Engineer: The target is the DUF3293 domain-containing protein from Thiothrix.

Target sequence: MMTSELLAAYHAAHYQVQDPQGAFTLRTDSPSPELAALLRTRGHNCAAFITACNPHSWPLSEAENASAQQQLAAELAQYGYTTIPAIGLDPAGEWQGEASFLVPGLDLENAKSLGEQYAQNAILWADAETAVPQLVVLAG

Starting minibinder: MNYKKALGNYAIAMGSIAREYRELVEQGASEAARREVADHFIYVAESFVDVYERYKVYEAERGRQ

Folding the sequences together gives this model.
């Protein structure tokens, strides 16, 4: 069960996409023209922002998180997705950044399934029409 | 969802939290500090139970086919 404090932290976080053609930042519930342009240019109707790091927001070591991220990336590549490196950031600087991926084309049901598989509390998901990232709280 | 992989990931987190709890006991940490870690363990454990129950249903349905 996710606490209101943790939920607020997810909404306060900055979700930076480290695209080689130009980095940009996503916020929950805020339209992103950059995301819209990226999805239009690449021909996708949606995207997910996901991580395998720090299951249920419990900090693991850098090595453990790197291993989990490698597994997620390999799984996404196996399904035919391209991943864009990303990072979840604490705007107050109270915690280290959390390595993540933006995954164009990953639909909501599959994004939820993968997030749950990596024991995550939530993912972000946006359709290309609105390009508004939504916090999707996962079951559990 | 790959249920076995998911359960493994919850187990990894539970193991890490359990280790932290034991270290706090050895250090003589306050009840408040220990409770915070224990509460996080319970949070993850509740998720593990939920996923495991769904896994059992999935296995039962698969065995029927």
């Amino acid at each position: 069960m996710m606490t209101s404090e943790l939920l607020a932290a997810y909404h306060a976080a900055h979700y930076q996409v480290q695209d080689p053609q130009g980095a940009f930042t996503l916020r929950t519930d805020s339209p992103s023209p950059e995301l819209a342009a990226l999805l239009r240019t690449r021909g996708h109707n949606c995207a997910a922002f996901i991580t395998a790091c720090n299951p249920h927001s419990w900090p693991l070591s850098e090595a453990e998180n790197a291993s989990a991220q490698q597994q997620l990336a390999a799984e996404l590549a196996q399904y035919g997705y391209t991943t864009i490196p990303a990072i979840g950031l604490d705007p107050a600087g109270e915690w280290q950044g959390e390595a993540s991926f933006l995954v164009p084309g990953l639909d909501l049901e599959n994004a939820k399934s993968l997030g749950e598989q990596y024991a995550q509390n939530a993912i972000l998901w946006a359709d290309a029409e609105t390009a508004v990232p939504q916090l999707v709280v996962l079951a559990g | 969802m790959n249920y076995k992989k998911a359960l493994g990931n919850y187990a990894i987190a539970m193991g890490s939290i359990a280790r932290e709890y034991r270290e706090l006991v050895e250090q003589g940490a306050s009840e408040a500090a220990r409770r915070e870690v224990a509460d996080h363990f319970i949070y993850v454990a509740e998720s593990f139970v939920d996923v495991y129950e769904r896994y059992k249903v999935y296995e039962a349905e698969r065995g029927r086919q």

Analyst: Every structure and binding outcome here is a computed prediction, not a measurement.

Engineer: Y10, in the binder's first helix, rests against target H56 and A119. Is predicted binding better after Y10W, or not?

Analyst: It's predicted to be far worse, with no reliable bound arrangement to inspect. Tryptophan's larger, rigid ring may not fit there. The starting design remains the incumbent.

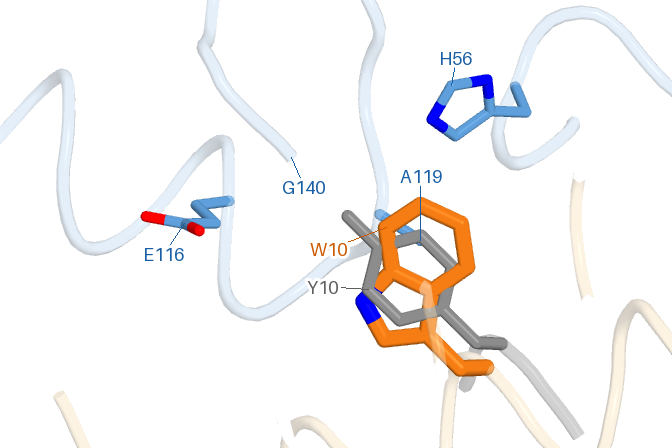
Y10W near target H56, E116 and A119, with the old side chain gray, the new one orange and target residues blue. In every panel, a dashed line is a polar contact in that particular model; the discussion ignores those that don't recur across predictions.

Engineer: The binder's M1 touches target E116 and Q117 and makes a backbone hydrogen bond to S113. Binder I17 and H40 touch target W58, and H40 also hydrogen-bonds to the target's H56 backbone. True or false: M1K, I17Y and H40T together weaken predicted binding.

Analyst: True, it is predicted to become much weaker. The candidate has no dependable placement. Disturbed packing around target W58 is plausible, but no single mutation can be blamed.

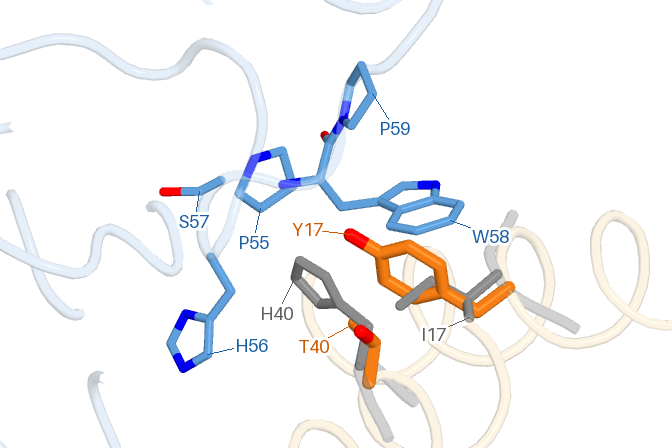
H40T and I17Y laid onto the incumbent's pose, near target H56 and W58.

Engineer: In the first helix, binder A13 touches target P55, and binder S16 hydrogen-bonds to target W58. What happens to binding with A13M and S16L?

Analyst: It is expected to deteriorate sharply, and no convincing complex emerges. Leucine cannot make serine's side-chain hydrogen bond, and methionine may crowd target P55. Either could be responsible.

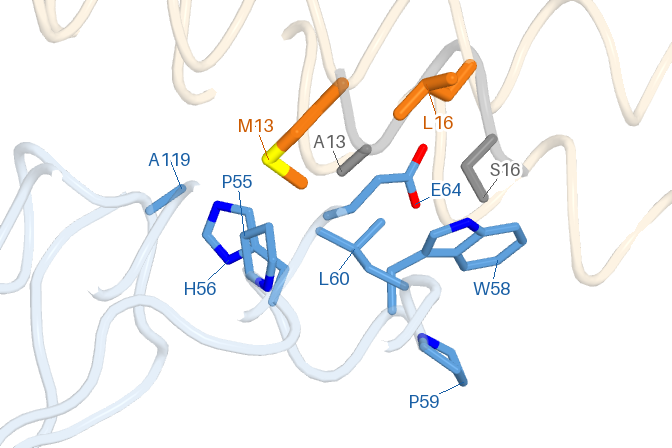
A13M and S16L near target P55, W58 and L60.

Engineer: N2, in the binder's opening loop, makes a backbone hydrogen bond to target Q117, while A13 sits against target P55. How does a candidate with N2D and A13V compare with the incumbent?

Analyst: It is predicted to bind more tightly and becomes the incumbent. D2 keeps the backbone bond, and V13 reaches target W58 as well as P55, although binder N9 and Y43 lose their packing against target Y118 and N121, respectively. Valine's extra nonpolar surface may help, or aspartate may stabilize the start of the helix.

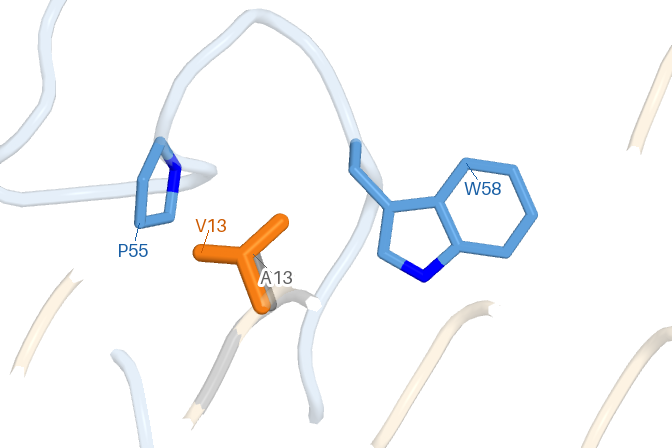
A13V beside target P55 and W58.

Engineer: On the binder's second helix, Y43 touches target M1, M2 and H56 and hydrogen-bonds to N121. Binder E46 grazes target M1, and binder R54 forms a salt bridge with target E116. Is binding worse or better with Y43I, E46M and R54W?

Analyst: Far worse, by prediction, and the binder's position becomes uncertain. Losing both tyrosine's hydroxyl and arginine's charge probably removes useful polar contacts.

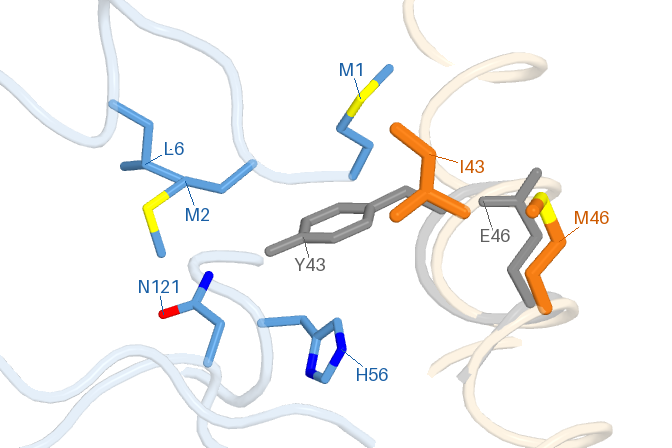
Y43I and E46M laid onto the incumbent's pose, near target M1, M2, H56 and N121.

Engineer: Binder K5 forms a salt bridge with target E75 and touches Q117. Binder I12 has no consistent partner now, and I17 lies against target W58. Is it correct that a candidate with K5H, I12F and I17Y outperforms the incumbent?

Analyst: No, it is predicted to underperform badly, without a settled binding mode. Histidine is mostly neutral, so it likely gives up the salt bridge. Tyrosine at 17 is again a suspect, though not an isolated one.

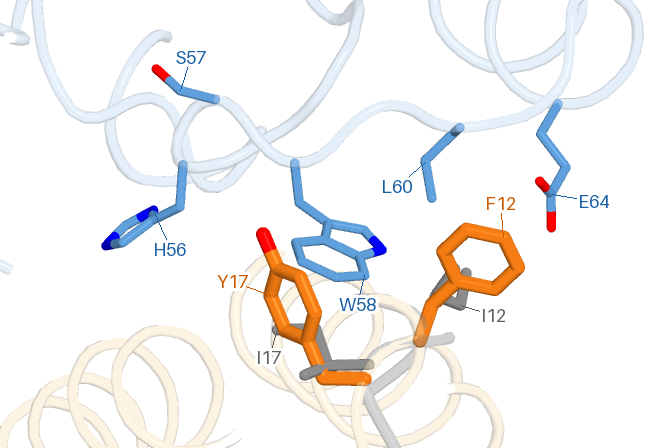
I17Y and I12F laid onto the incumbent's pose, near target W58, L60 and E64.

Engineer: Binder Y10 contacts target H56 and A119, binder S16 hydrogen-bonds to target W58, and binder V44 touches target H56. Is binding better after Y10F, S16G and V44M, or not?

Analyst: It's predicted to be much worse, and no trustworthy complex forms. Two hydroxyls disappear, glycine can loosen a helix, and methionine needs more room than valine. Any of these might matter.

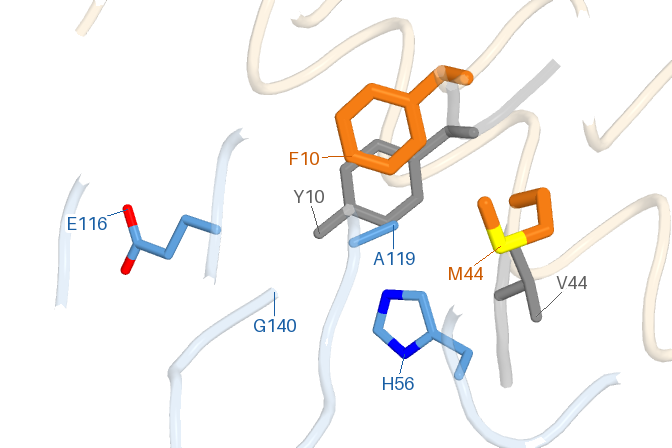
Y10F and V44M near target H56, E116 and A119.

Engineer: Binder Y10 still sits against target H56 and A119. True or false: Y10R alone makes a weaker binder.

Analyst: False, it becomes a stronger one in the prediction, and Y10R joins N2D and A13V in the incumbent. R10 keeps the A119 contact and hydrogen-bonds to the target's E116 backbone. A flexible hydrogen-bond donor seems to suit this spot better than a ring. Elsewhere, binder R19 gains a salt bridge with target E64, and binder N9 regains target Y118. Binder Y43 trades its contacts with target M2 and N121 for a bond to the target's M1 backbone.

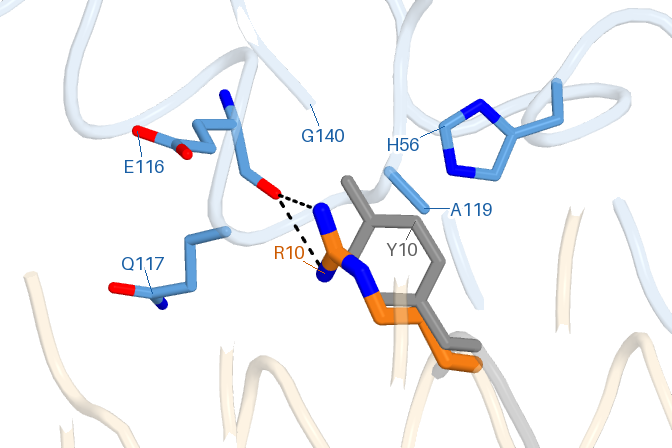
Y10R near target H56, E116 and A119.

Engineer: Binder M1 contacts target S113, E116 and Q117. Binder V13 touches target P55 and W58, and binder V37 meets that same tryptophan from the second helix. What happens with M1Q, V13L and V37I?

Analyst: Predicted binding deteriorates greatly. Q1 hydrogen-bonds to target S113 but loses methionine's packing, L13 adds target H56, and I37 stays on W58. Binder Y43 regains target N121, but the links from binder D2, N9 and R19 to target Q117, Y118 and E64, respectively, disappear. Together the changes may unseat the first helix.

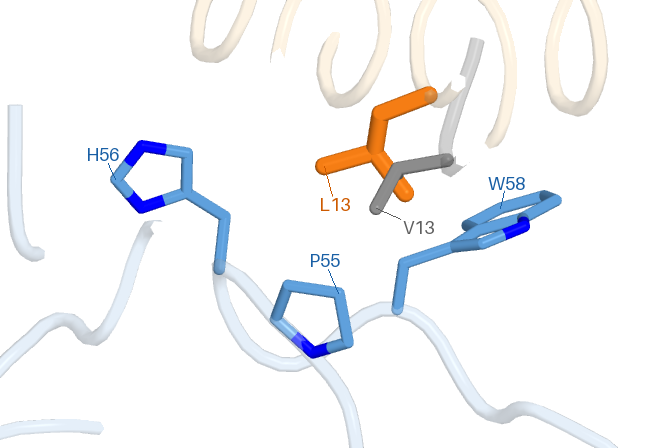
V13L beside target P55, H56 and W58.

Engineer: Binder A6 lies against target Q117, while binder S16 and I17 both engage target W58. Describe how a candidate with A6L, S16A and I17G binds.

Analyst: It is modelled as binding far more weakly than the incumbent, with no clear docking position. Alanine and glycine likely strip a hydrogen bond and nonpolar cover from W58, while leucine may crowd Q117.

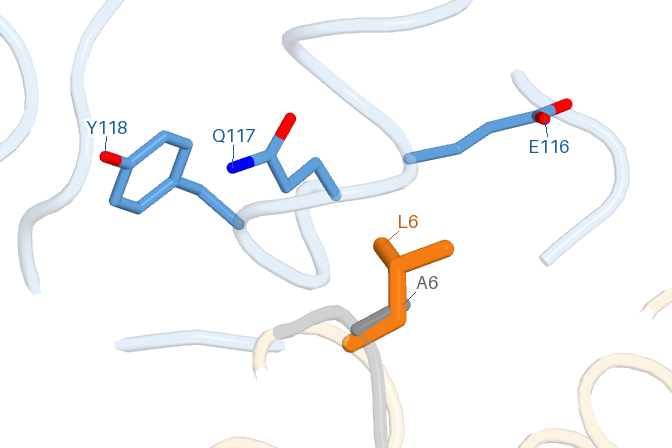
A6L near target E116, Q117 and Y118.

Engineer: Binder R10 bonds to the target's E116 backbone and touches A119, and binder V13 rests on target P55 and W58. Is binding worse or better with R10Q and V13F?

Analyst: Much worse is the prediction, and the complex is too uncertain to read. Glutamine may fall short of the backbone that arginine reaches, and phenylalanine may be too bulky beside P55.

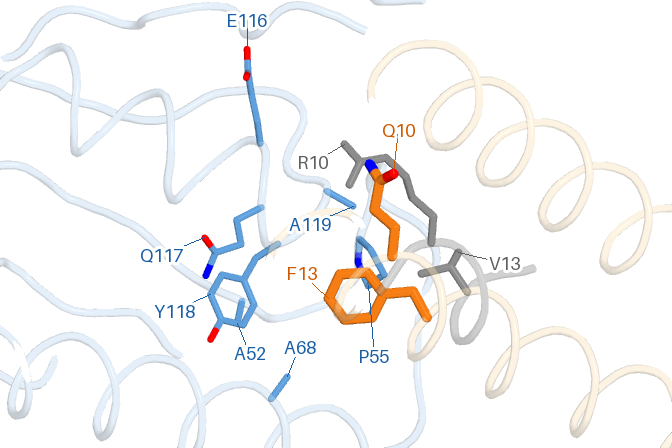
R10Q and V13F near target P55, E116 and A119.

Engineer: Binder N9 hydrogen-bonds to the target's Q117 backbone and touches Y118. Binder H40 bonds to the target's H56 backbone and touches W58. Is it correct that N9L with H40Y outperforms the incumbent?

Analyst: No, it is predicted to underperform by a wide margin. L9 touches target P55 and Y118 but loses its hydrogen bond, while Y40 keeps both of histidine's contacts. Binder K5 gains target Y118, but binder R19 and V37 lose target E64 and W58, respectively. The missing asparagine bond is a plausible cause, though Y40 could also shift its neighbors.

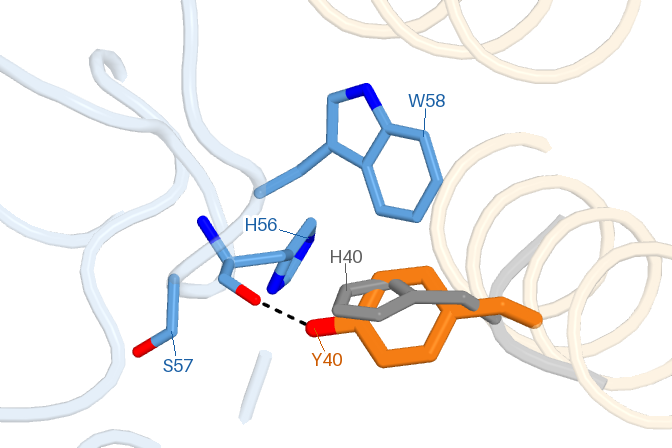
H40Y beside target H56, S57 and W58.

Engineer: Binder A6 touches target Q117, and binder N9 bonds to that residue's backbone while leaning on target Y118. Is binding better after A6Q and N9M, or not?

Analyst: It's computed to be far worse, with no credible bound structure. Methionine cannot replace asparagine as a hydrogen-bond donor, and glutamine may not fit where alanine does.

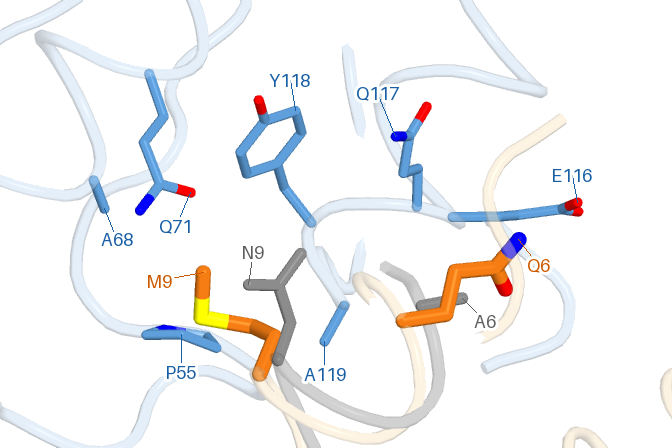
N9M and A6Q near target P55, Q117 and Y118.

Engineer: Binder D2 has a backbone bond to target Q117, V13 touches target P55 and W58, and binder I17 also touches W58. True or false: D2E, V13I and I17M make a weaker binder.

Analyst: True, it is predicted to be weaker, though the drop is less severe than the earlier ones. All three keep their partners, E2 adds packing against Q117, and I13 adds target H56 and L60. However, binder M1 loses its bond to target S113, and binder R19 its salt bridge with target E64. The extra packing may come at the expense of polar contacts.

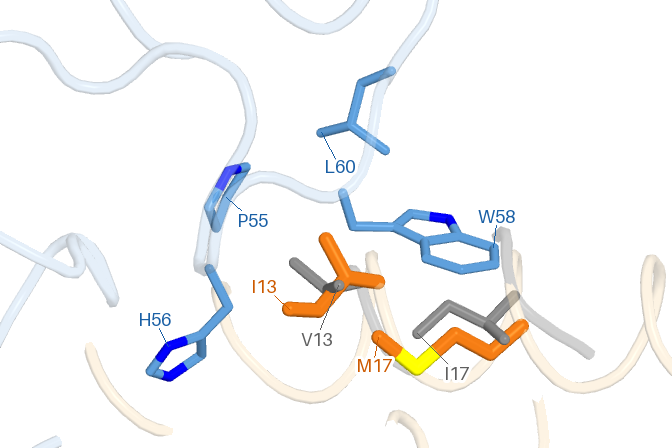
V13I and I17M near target P55, H56, W58 and L60.

Engineer: Binder R10 engages target E116 and A119, and binder I17 covers target W58. Binder Y43 touches target M1 and H56 and bonds to that methionine's backbone. What happens with R10K, I17E and Y43F?

Analyst: Binding is expected to fall steeply, and the binder cannot be placed reliably. Lysine keeps the charge but lacks arginine's hydrogen-bonding geometry, glutamate puts a charge against W58, and phenylalanine lacks the hydroxyl. Each could contribute.

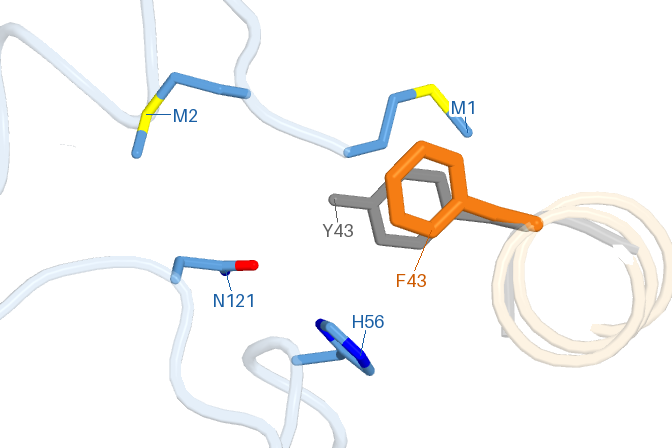
Y43F laid onto the incumbent's pose, near target M1, M2, H56 and N121.

Engineer: Binder H40, in the second helix, bonds to the target's H56 backbone and lies against W58. How does H40L alone compare with the incumbent?

Analyst: It is predicted to bind about as well, so the incumbent stays. L40 keeps the W58 contact without the hydrogen bond. Binder R10 gains a bond to the target's G140 backbone, while binder V37 leaves W58. Histidine's bond seems dispensable, or its loss is offset.

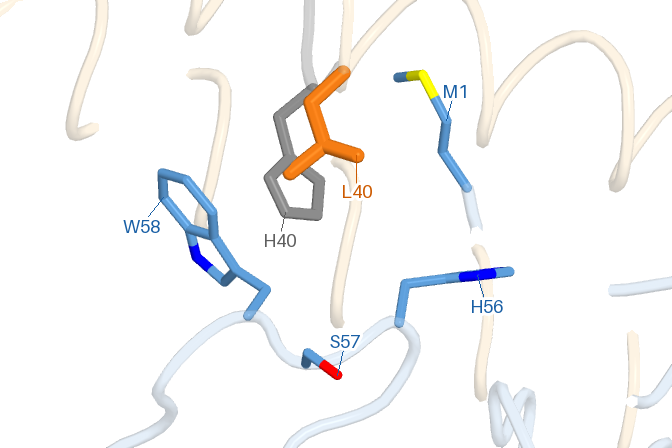
H40L near target H56, S57 and W58.

Engineer: Binder V13 touches target P55 and W58, binder E20 also touches W58, and A32, on the binder's second helix, has no regular partner. Is binding worse or better with V13A, E20K and A32K?

Analyst: Better, by prediction, so this becomes the incumbent. A13 touches only P55, K20 stays against W58, and K32 has no stable contact. Binder Y43 regains its hydrogen bond to target N121. These contacts don't clearly explain the gain. Added positive charge may suit an acidic target, and lysine can interact favorably with an aromatic ring. The return to alanine also cautions against crediting valine for the earlier improvement.

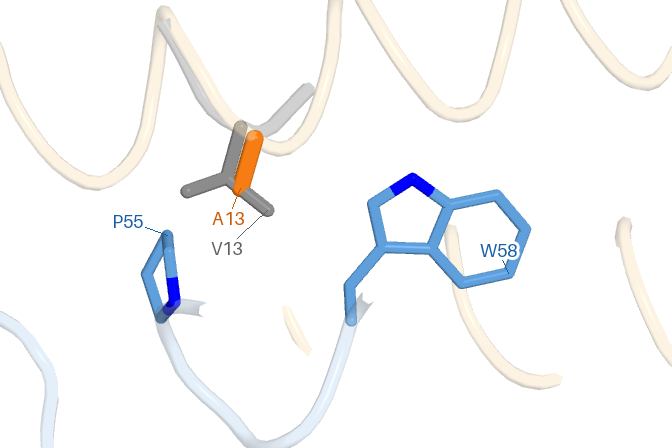
V13A beside target P55 and W58.

Engineer: Which design is best overall?

Analyst: That one, which carries N2D, Y10R, E20K and A32K and is predicted to bind far better than the start, in a confidently modelled complex.

Final sequence: MDYKKALGNRAIAMGSIARKYRELVEQGASEKARREVADHFIYVAESFVDVYERYKVYEAERGRQ

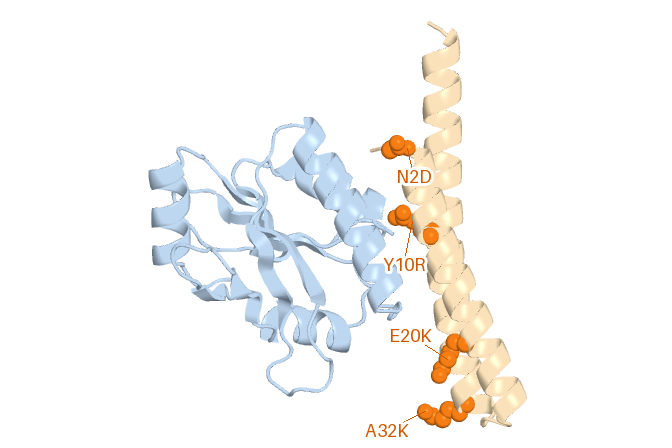
The final complex, with the target pale blue, the binder pale orange and side chains that differ from the start as orange spheres.

Engineer: What does this target want from a binder?

Analyst: The predictions favor hydrogen-bond donors facing the target's backbone at E116 and Q117, supplied by binder R10 and N9. Y10R is the only improvement made by a single mutation. Nearby, they favor keeping binder M1 and a small A6 against target Q117, with salt bridges from binder K5, R19 and R54 to target E75, E64 and E116, respectively.

At the target's P55 to W58 loop, they favor alanine or valine at binder position 13, a hydrogen bond from S16, and packing around W58 from binder I17, K20, V37 and either histidine or leucine at 40. Binder Y43, V44 and S47 hold target H56, and Y43 also bonds to target N121.

They disfavor tryptophan at binder position 10. Candidates that enlarge A6, go beyond valine at 13, replace I17, or remove the polar groups of N9, S16 or Y43 also fare worse, although those warnings all come from combined mutations.